The target was the transcription termination/antitermination protein NusG from Planctomycetota.

Target sequence: MQWYVLRVASNKENYVRDTIEKKVKLEHLEEYVGRVVVPTERKRERTKEGKDRIKNQKLYPGYVFMELETDENGRIPEKPWFLIKETGGVGDFIGTEGVPTPMRDTEVAKMLQEVEKQETEEEPVFKLEFNVGDPVKIIDGAFENTEGVVDSVDTERGVVRVIANVFGRSTPIEIEYWQLEKG

Starting minibinder, 72 residues: GPPKLSAEELMERIDEKIDEFFEELEELGLDEEEAEEEAVDIIYDYLFGQIDEKEFMRLFDAALERYKRRRQ

Predicted complex (target, then binder):
């Protein structure tokens, strides 16, 4: 197998990885599809209140990396191709139409080193007390004193998507959990 | 602080540039295989830190200009 790069919709990287991994197991396609990876880096950040937090940041936003078995012409077999392309949020592989371009050995090594580093490090777990539909108020940052409703919660990033009313317009805003208060 | 959407916004700009490049070549009737190979090199160089966003955009613009001139 070689490593390849798949373009995916913004913020769908984890969903695509999880969905492809599940489908590969269900359809017994492990001989064609190996590891599916979304490289992240844990970073320590300081809030405006001077508190430290750990944030999981994607190293390659909009991209998913995977091991694939390709034929002698470099094409992905029809079954795994269909499985991948039907997954919501999947775009195209980096390469020519139907012929993905494999990653170079140095690029694979760099990507895998970051993955292995994150797997071996201990990290605090974020606990977020917000649920979809909760009324909230932004208490810090550029949108301070704006009210809204929780649309989604990303517990891995500590980020809450809020649909806020900004001067009469419903506007989706991504807000860090410490910048929010239940209203 | 800067908007949290800057990484996603950058991603959208990168994707738009790639799509615009191939759309313009298709309108000119040019061979896509050579252009696809060049695009792959630019994309991989960007992803793995060999070039930044400005150079990414410049290289795609330069490539498009070269392919347009070949048609003449």

All structures and binding outcomes here were computed, not measured.

In silico, D15H raised affinity for the target and was carried forward. Asp15, in the binder's first helix, had formed a salt bridge with target Arg7. His15 instead hydrogen-bonded to target Arg7 and Tyr63 and lay against both and Gly62, suggesting that a compact polar ring suited this patch better than charge alone.

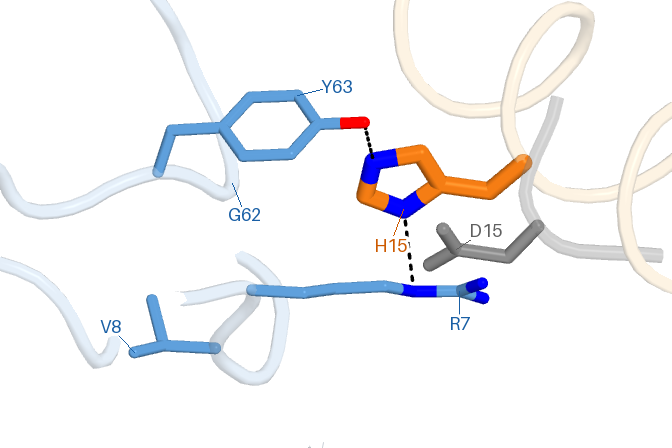
D15H beside target Arg7, Val8, Gly62 and Tyr63, with the old side chain gray, the new one orange and target residues blue. These views use one predicted model apiece and draw its polar contacts as dashes; the description keeps to bonds found in a majority of the models.

Compared with the parent sequence, the binder carrying H15E showed a large loss of predicted affinity. The mutation removed the ring that had engaged target Arg7, Gly62 and Tyr63. Glutamate could in principle have paired with the arginine, but the complex could not be modelled reliably.

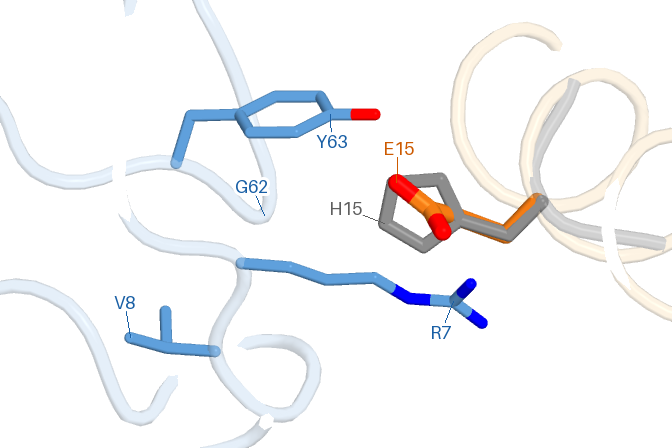
H15E overlaid on the parent's pose, with target Arg7, Val8, Gly62 and Tyr63.

For Q50E, the predicted outcome was essentially unchanged affinity, and Gln50 stayed. Neither residue at this binder loop position made lasting contact with the target. Binder Tyr44 gained packing against target Glu107, to no evident benefit.

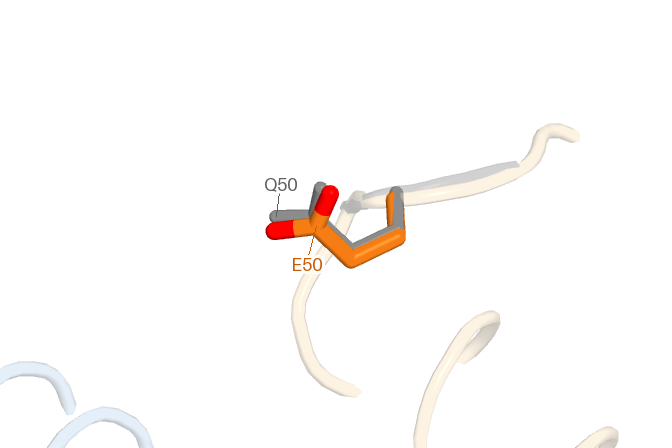
Q50E, with the parent overlaid on the new pose and no target residue close enough to draw.

D19R was a predicted regression from the parent sequence. Asp19, in the first helix, had formed a salt bridge with target Arg7, whereas Arg19 found no stable partner, and binder His15 lost its contact with target Gly62. The target's arginine probably favored an opposite charge here.

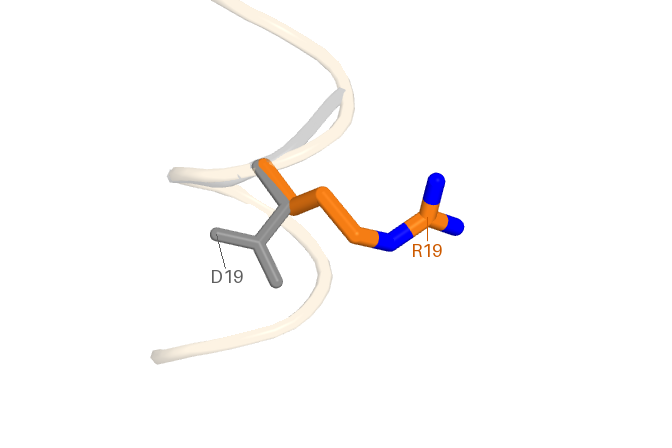
D19R, with the parent overlaid on the new pose and no target residue near enough to show.

I18L/D45S was flagged in the modelling as probably looser than the parent sequence. In the first helix, Ile18 had grazed target Arg7 and Tyr63, while Leu18 brushed only Arg7. In the second, Ser45 gave up the salt bridge from Asp45 to target Arg104. That loss was a plausible cause, but neither mutation was tested alone.

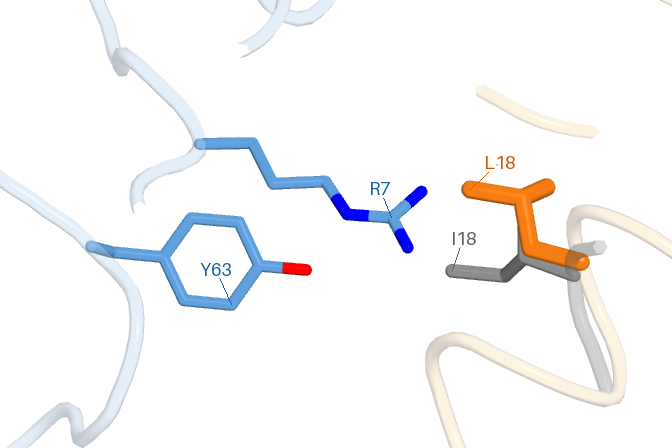
I18L beside target Arg7 and Tyr63.

In the V40A variant, predicted binding was stronger than in the parent sequence, and the mutation was kept. Val40, in the second helix, had rested on target Ile94, Gly95 and Thr101, and alanine still reached Ile94 and Thr101. Binder Tyr44 gained contact with target Pro102, while binder Glu36 lost both a backbone hydrogen bond and a like-charge encounter with target Glu97. The smaller side chain may have let the helix settle more comfortably.

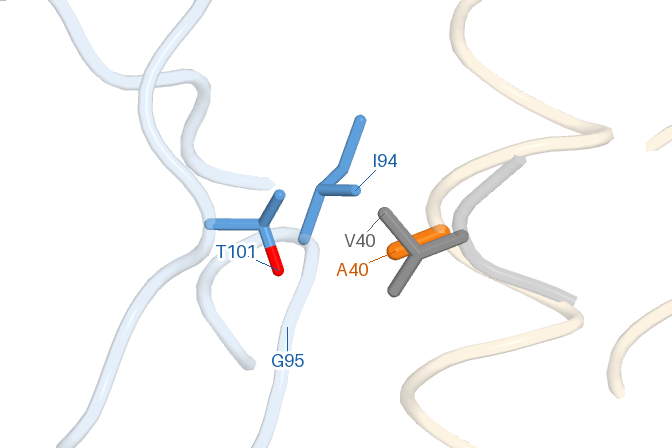
V40A against target Ile94, Gly95 and Thr101.

In silico, F48W lowered affinity for the target. Phe48, in the second helix, had nestled among target Tyr60, Phe65, Met103 and Glu107, its backbone hydrogen-bonded to target Lys110. Tryptophan kept that packing, reached target Met111 and exchanged the Lys110 bond for one to Glu107. However, binder Asp41 lost its salt bridge to target Arg104, so the larger ring may have shifted the helix.

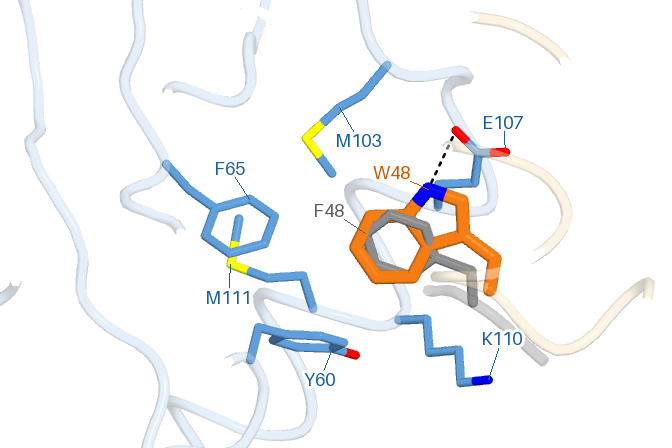
F48W among target Tyr60, Phe65, Met103, Glu107, Lys110 and Met111.

Relative to the parent sequence, the binder carrying the reversion H15D showed a steep fall in predicted affinity. Aspartate restored the salt bridge to target Arg7 but surrendered histidine's packing and its hydrogen bond to target Tyr63. Those contacts again appeared to outweigh the ion pair.

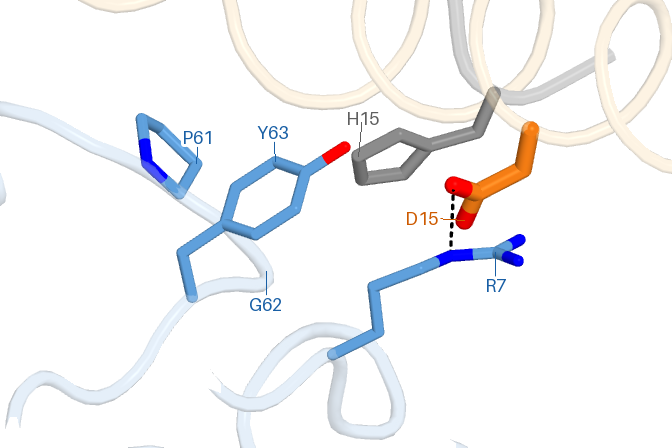
H15D beside target Arg7, Pro61, Gly62 and Tyr63.

For I18K, the prediction was a large loss of affinity. Binder Ile18 had only skimmed target Arg7 and Tyr63, and the variant gave no trustworthy pose to inspect. Lysine may have repelled the arginine or disturbed the binder's own hydrophobic packing.

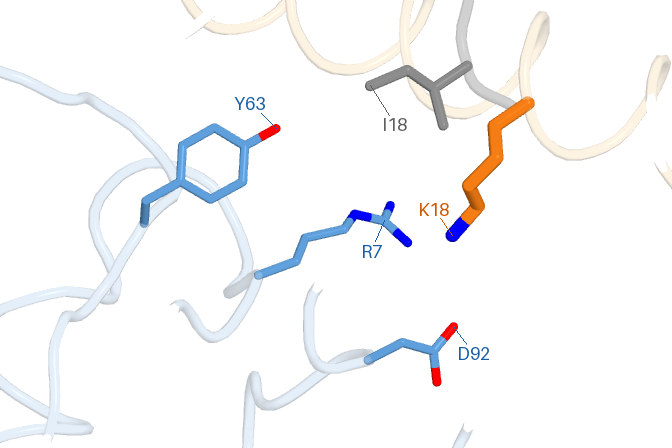
I18K near target Arg7, Tyr63 and Asp92.

H15Y marked a major predicted regression from the parent sequence. Binder Tyr15 still leaned on target Arg7 and Tyr63, but hydrogen-bonded to the backbone of target Gly62 instead of to Tyr63. A ring alone seemed insufficient, with histidine's size and bonding geometry probably mattering too.

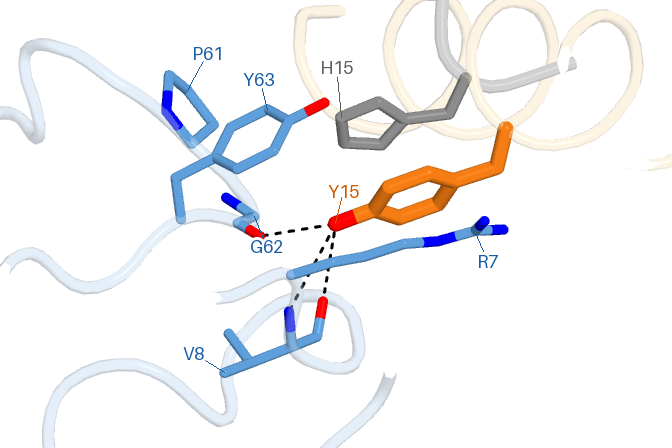
H15Y beside target Arg7, Val8, Pro61, Gly62 and Tyr63.

E8A/M11P was computed to be probably looser than the parent sequence. In the first helix, position 8 had no persistent target contact before or after, and Pro11 touched target Pro61 as Met11 had. The salt bridge from binder Asp41 to target Arg104 disappeared. Proline could have distorted the helix, although the two mutations were not separated.

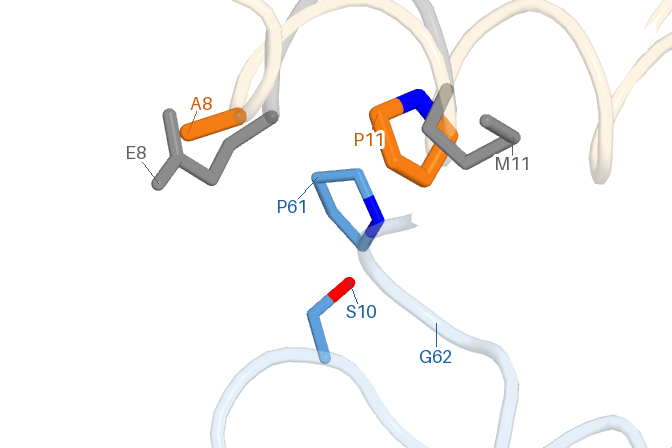
E8A/M11P near target Ser10, Pro61 and Gly62, with the parent overlaid on the new pose.

In the E37Q variant, modelled binding was stronger, and this became the parent sequence. Glu37, in the second helix, had only brushed target Thr96, whereas Gln37 hydrogen-bonded to target Thr101. A neutral amide, able to donate as well as accept hydrogen bonds, may have better suited a target loop that also carried Glu97.

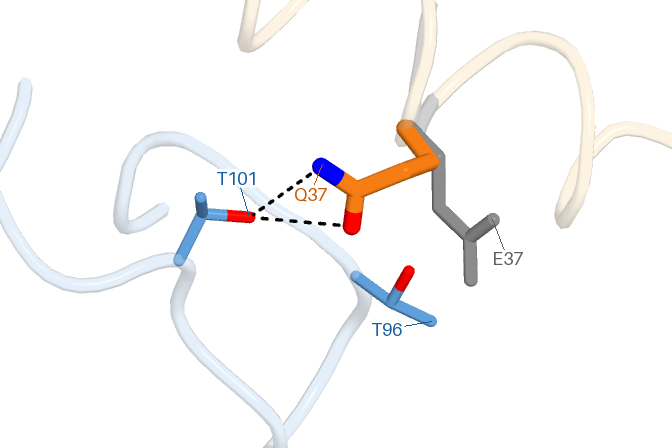
E37Q beside target Thr96 and Thr101.

In silico, G49F sharply lowered affinity. Gly49, in the loop after the second helix, had made glancing contact with target Lys110. Phenylalanine pressed against that lysine, but binder Leu47 lost contact with target Tyr60. The loop may have needed glycine's small size or backbone freedom.

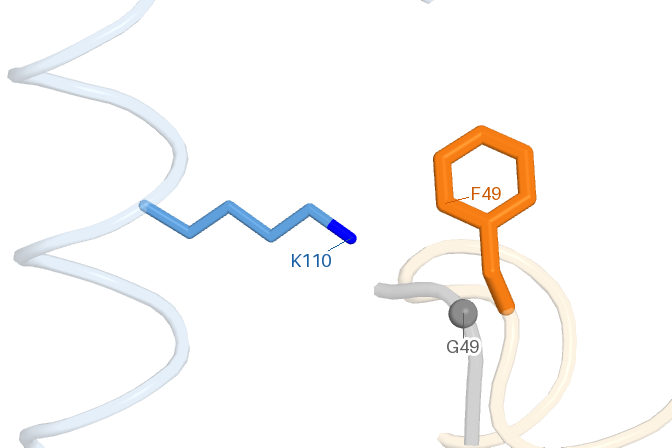
G49F against target Lys110.

Compared with the parent sequence, now containing Gln37, the binder carrying H15Y again showed a large loss of predicted affinity. Tyrosine retained packing against target Arg7, Gly62 and Tyr63, but once more bonded to the Gly62 backbone in place of Tyr63. Binder Glu36 gained a hydrogen bond to target Thr96, while binder Ala40 and Leu47 lost contact with target Ile94 and Tyr60, respectively. The bulkier ring may have unseated the second helix.

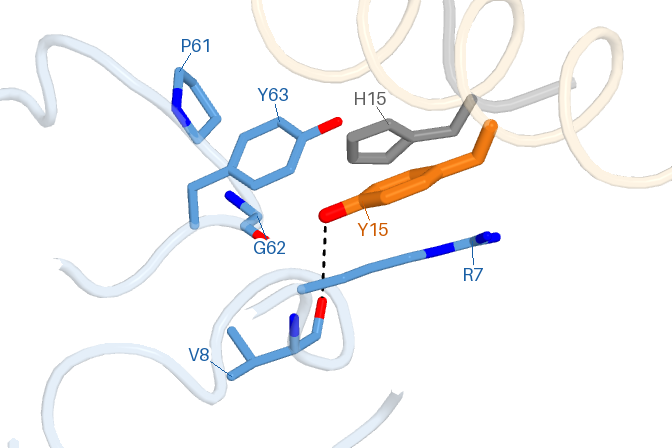
H15Y with target Arg7, Val8, Pro61, Gly62 and Tyr63.

For A40L, the predicted outcome was a severe loss of affinity. Binder Ala40 had sat against target Ile94, and with leucine no dependable pose emerged. Together with alanine's advantage over valine, this suggested very little room at that position.

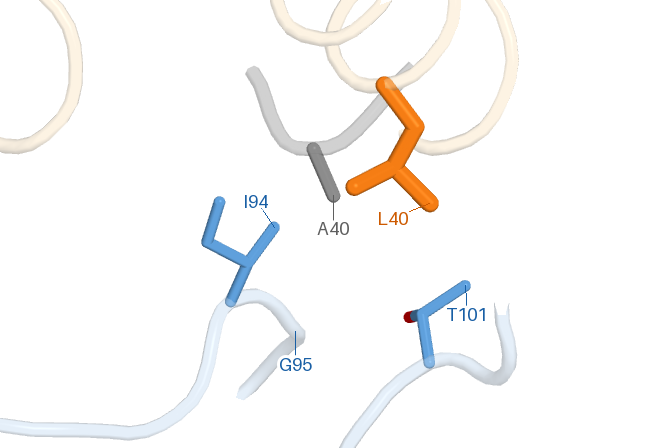
A40L beside target Ile94, Gly95 and Thr101.

L47W was a large predicted step back from the parent sequence. Leu47, in the second helix, had fitted against target Tyr60 and Tyr63. Tryptophan was plausibly too bulky for this aromatic surface, though the variant's placement was too uncertain to confirm that.

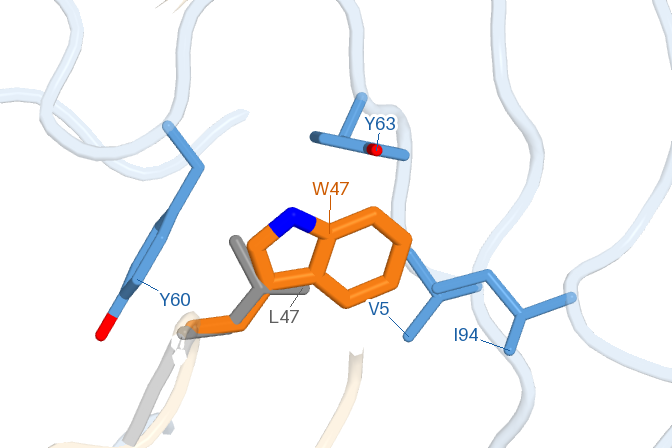
L47W overlaid on the parent's pose, with target Val5, Tyr60, Tyr63 and Ile94.

A7N/I42L was flagged by the prediction as probably tighter than the parent sequence, and both mutations were kept. In the first helix, Ala7 had lightly touched target Gln57 and Pro61. Asn7 hydrogen-bonded to the backbone of target Lys58 and Leu59 and rested on Pro61, although binder His15 lost contact with target Gly62. Position 42, in the second helix, had no regular target partner either way. The amide's new bonds were the likelier explanation, but neither mutation was isolated.

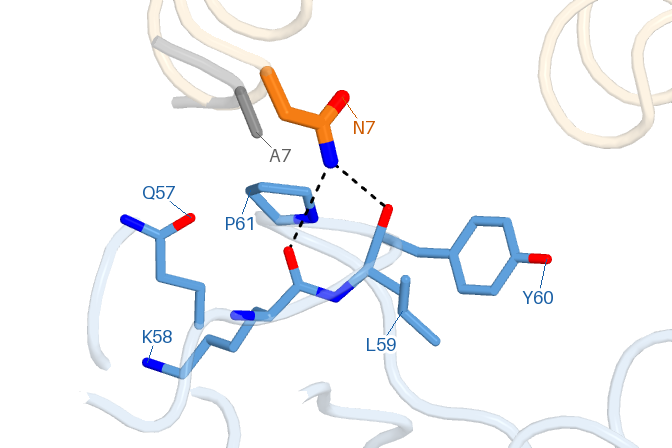
A7N beside target Gln57, Lys58, Leu59, Tyr60 and Pro61.

In the Y44M variant, predicted binding was about as strong as in the parent sequence, which was retained. Tyr44, in the second helix, had covered target Val5, Ile94, Thr101, Pro102 and Met103 and hydrogen-bonded to the Thr101 backbone. Methionine kept only Val5 and Ile94. Binder Phe48 gained contact with target Met111, while binder Asp41 lost its salt bridge to target Arg104. The contacts did not explain why these losses cost so little.

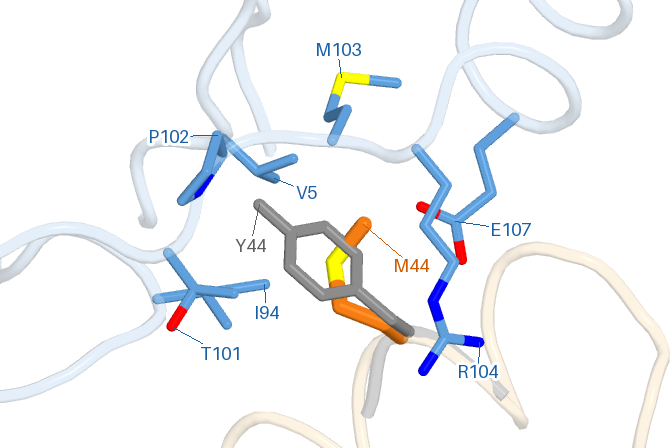
Y44M among target Val5, Ile94, Thr101, Pro102, Met103, Arg104 and Glu107.

The best design overall carried A7N/D15H/E37Q/V40A/I42L. Its interface was modelled with confidence, and its predicted binding was far better than that of the starting design.

Final sequence: GPPKLSNEELMERIHEKIDEFFEELEELGLDEEEAEQEAADLIYDYLFGQIDEKEFMRLFDAALERYKRRRQ

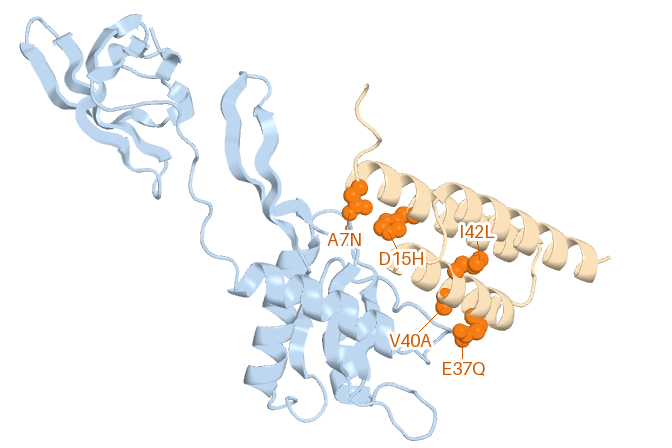
The final complex, with the target pale blue, the binder pale orange and side chains that differ from the start as orange spheres.

The predictions favored a hydrophobic face on the binder's second helix: Ala40 and Ile43 against target Ile94, Leu47 against target Tyr60 and Tyr63, and Phe48 against target Tyr60, Phe65 and Met103. Binder position 44 accepted tyrosine or methionine over target Val5 and Ile94.

Around that face, they favored binder His15 at target Arg7 and Tyr63, with binder Asp19 pairing with the same arginine and binder Asp41 and Asp45 with target Arg104. Binder Asn7, introduced alongside Leu42, offered an amide to the target backbone. Glutamine was preferred to glutamate at binder position 37, though its hydrogen bond did not persist in the final model.

They disfavored extra bulk at binder positions 40, 47, 48 and 49, positive charge at 18 or 19, and an acid or tyrosine at 15. Proline at 11 and loss of the acid at 45 also looked risky, although each was seen only in a double mutant.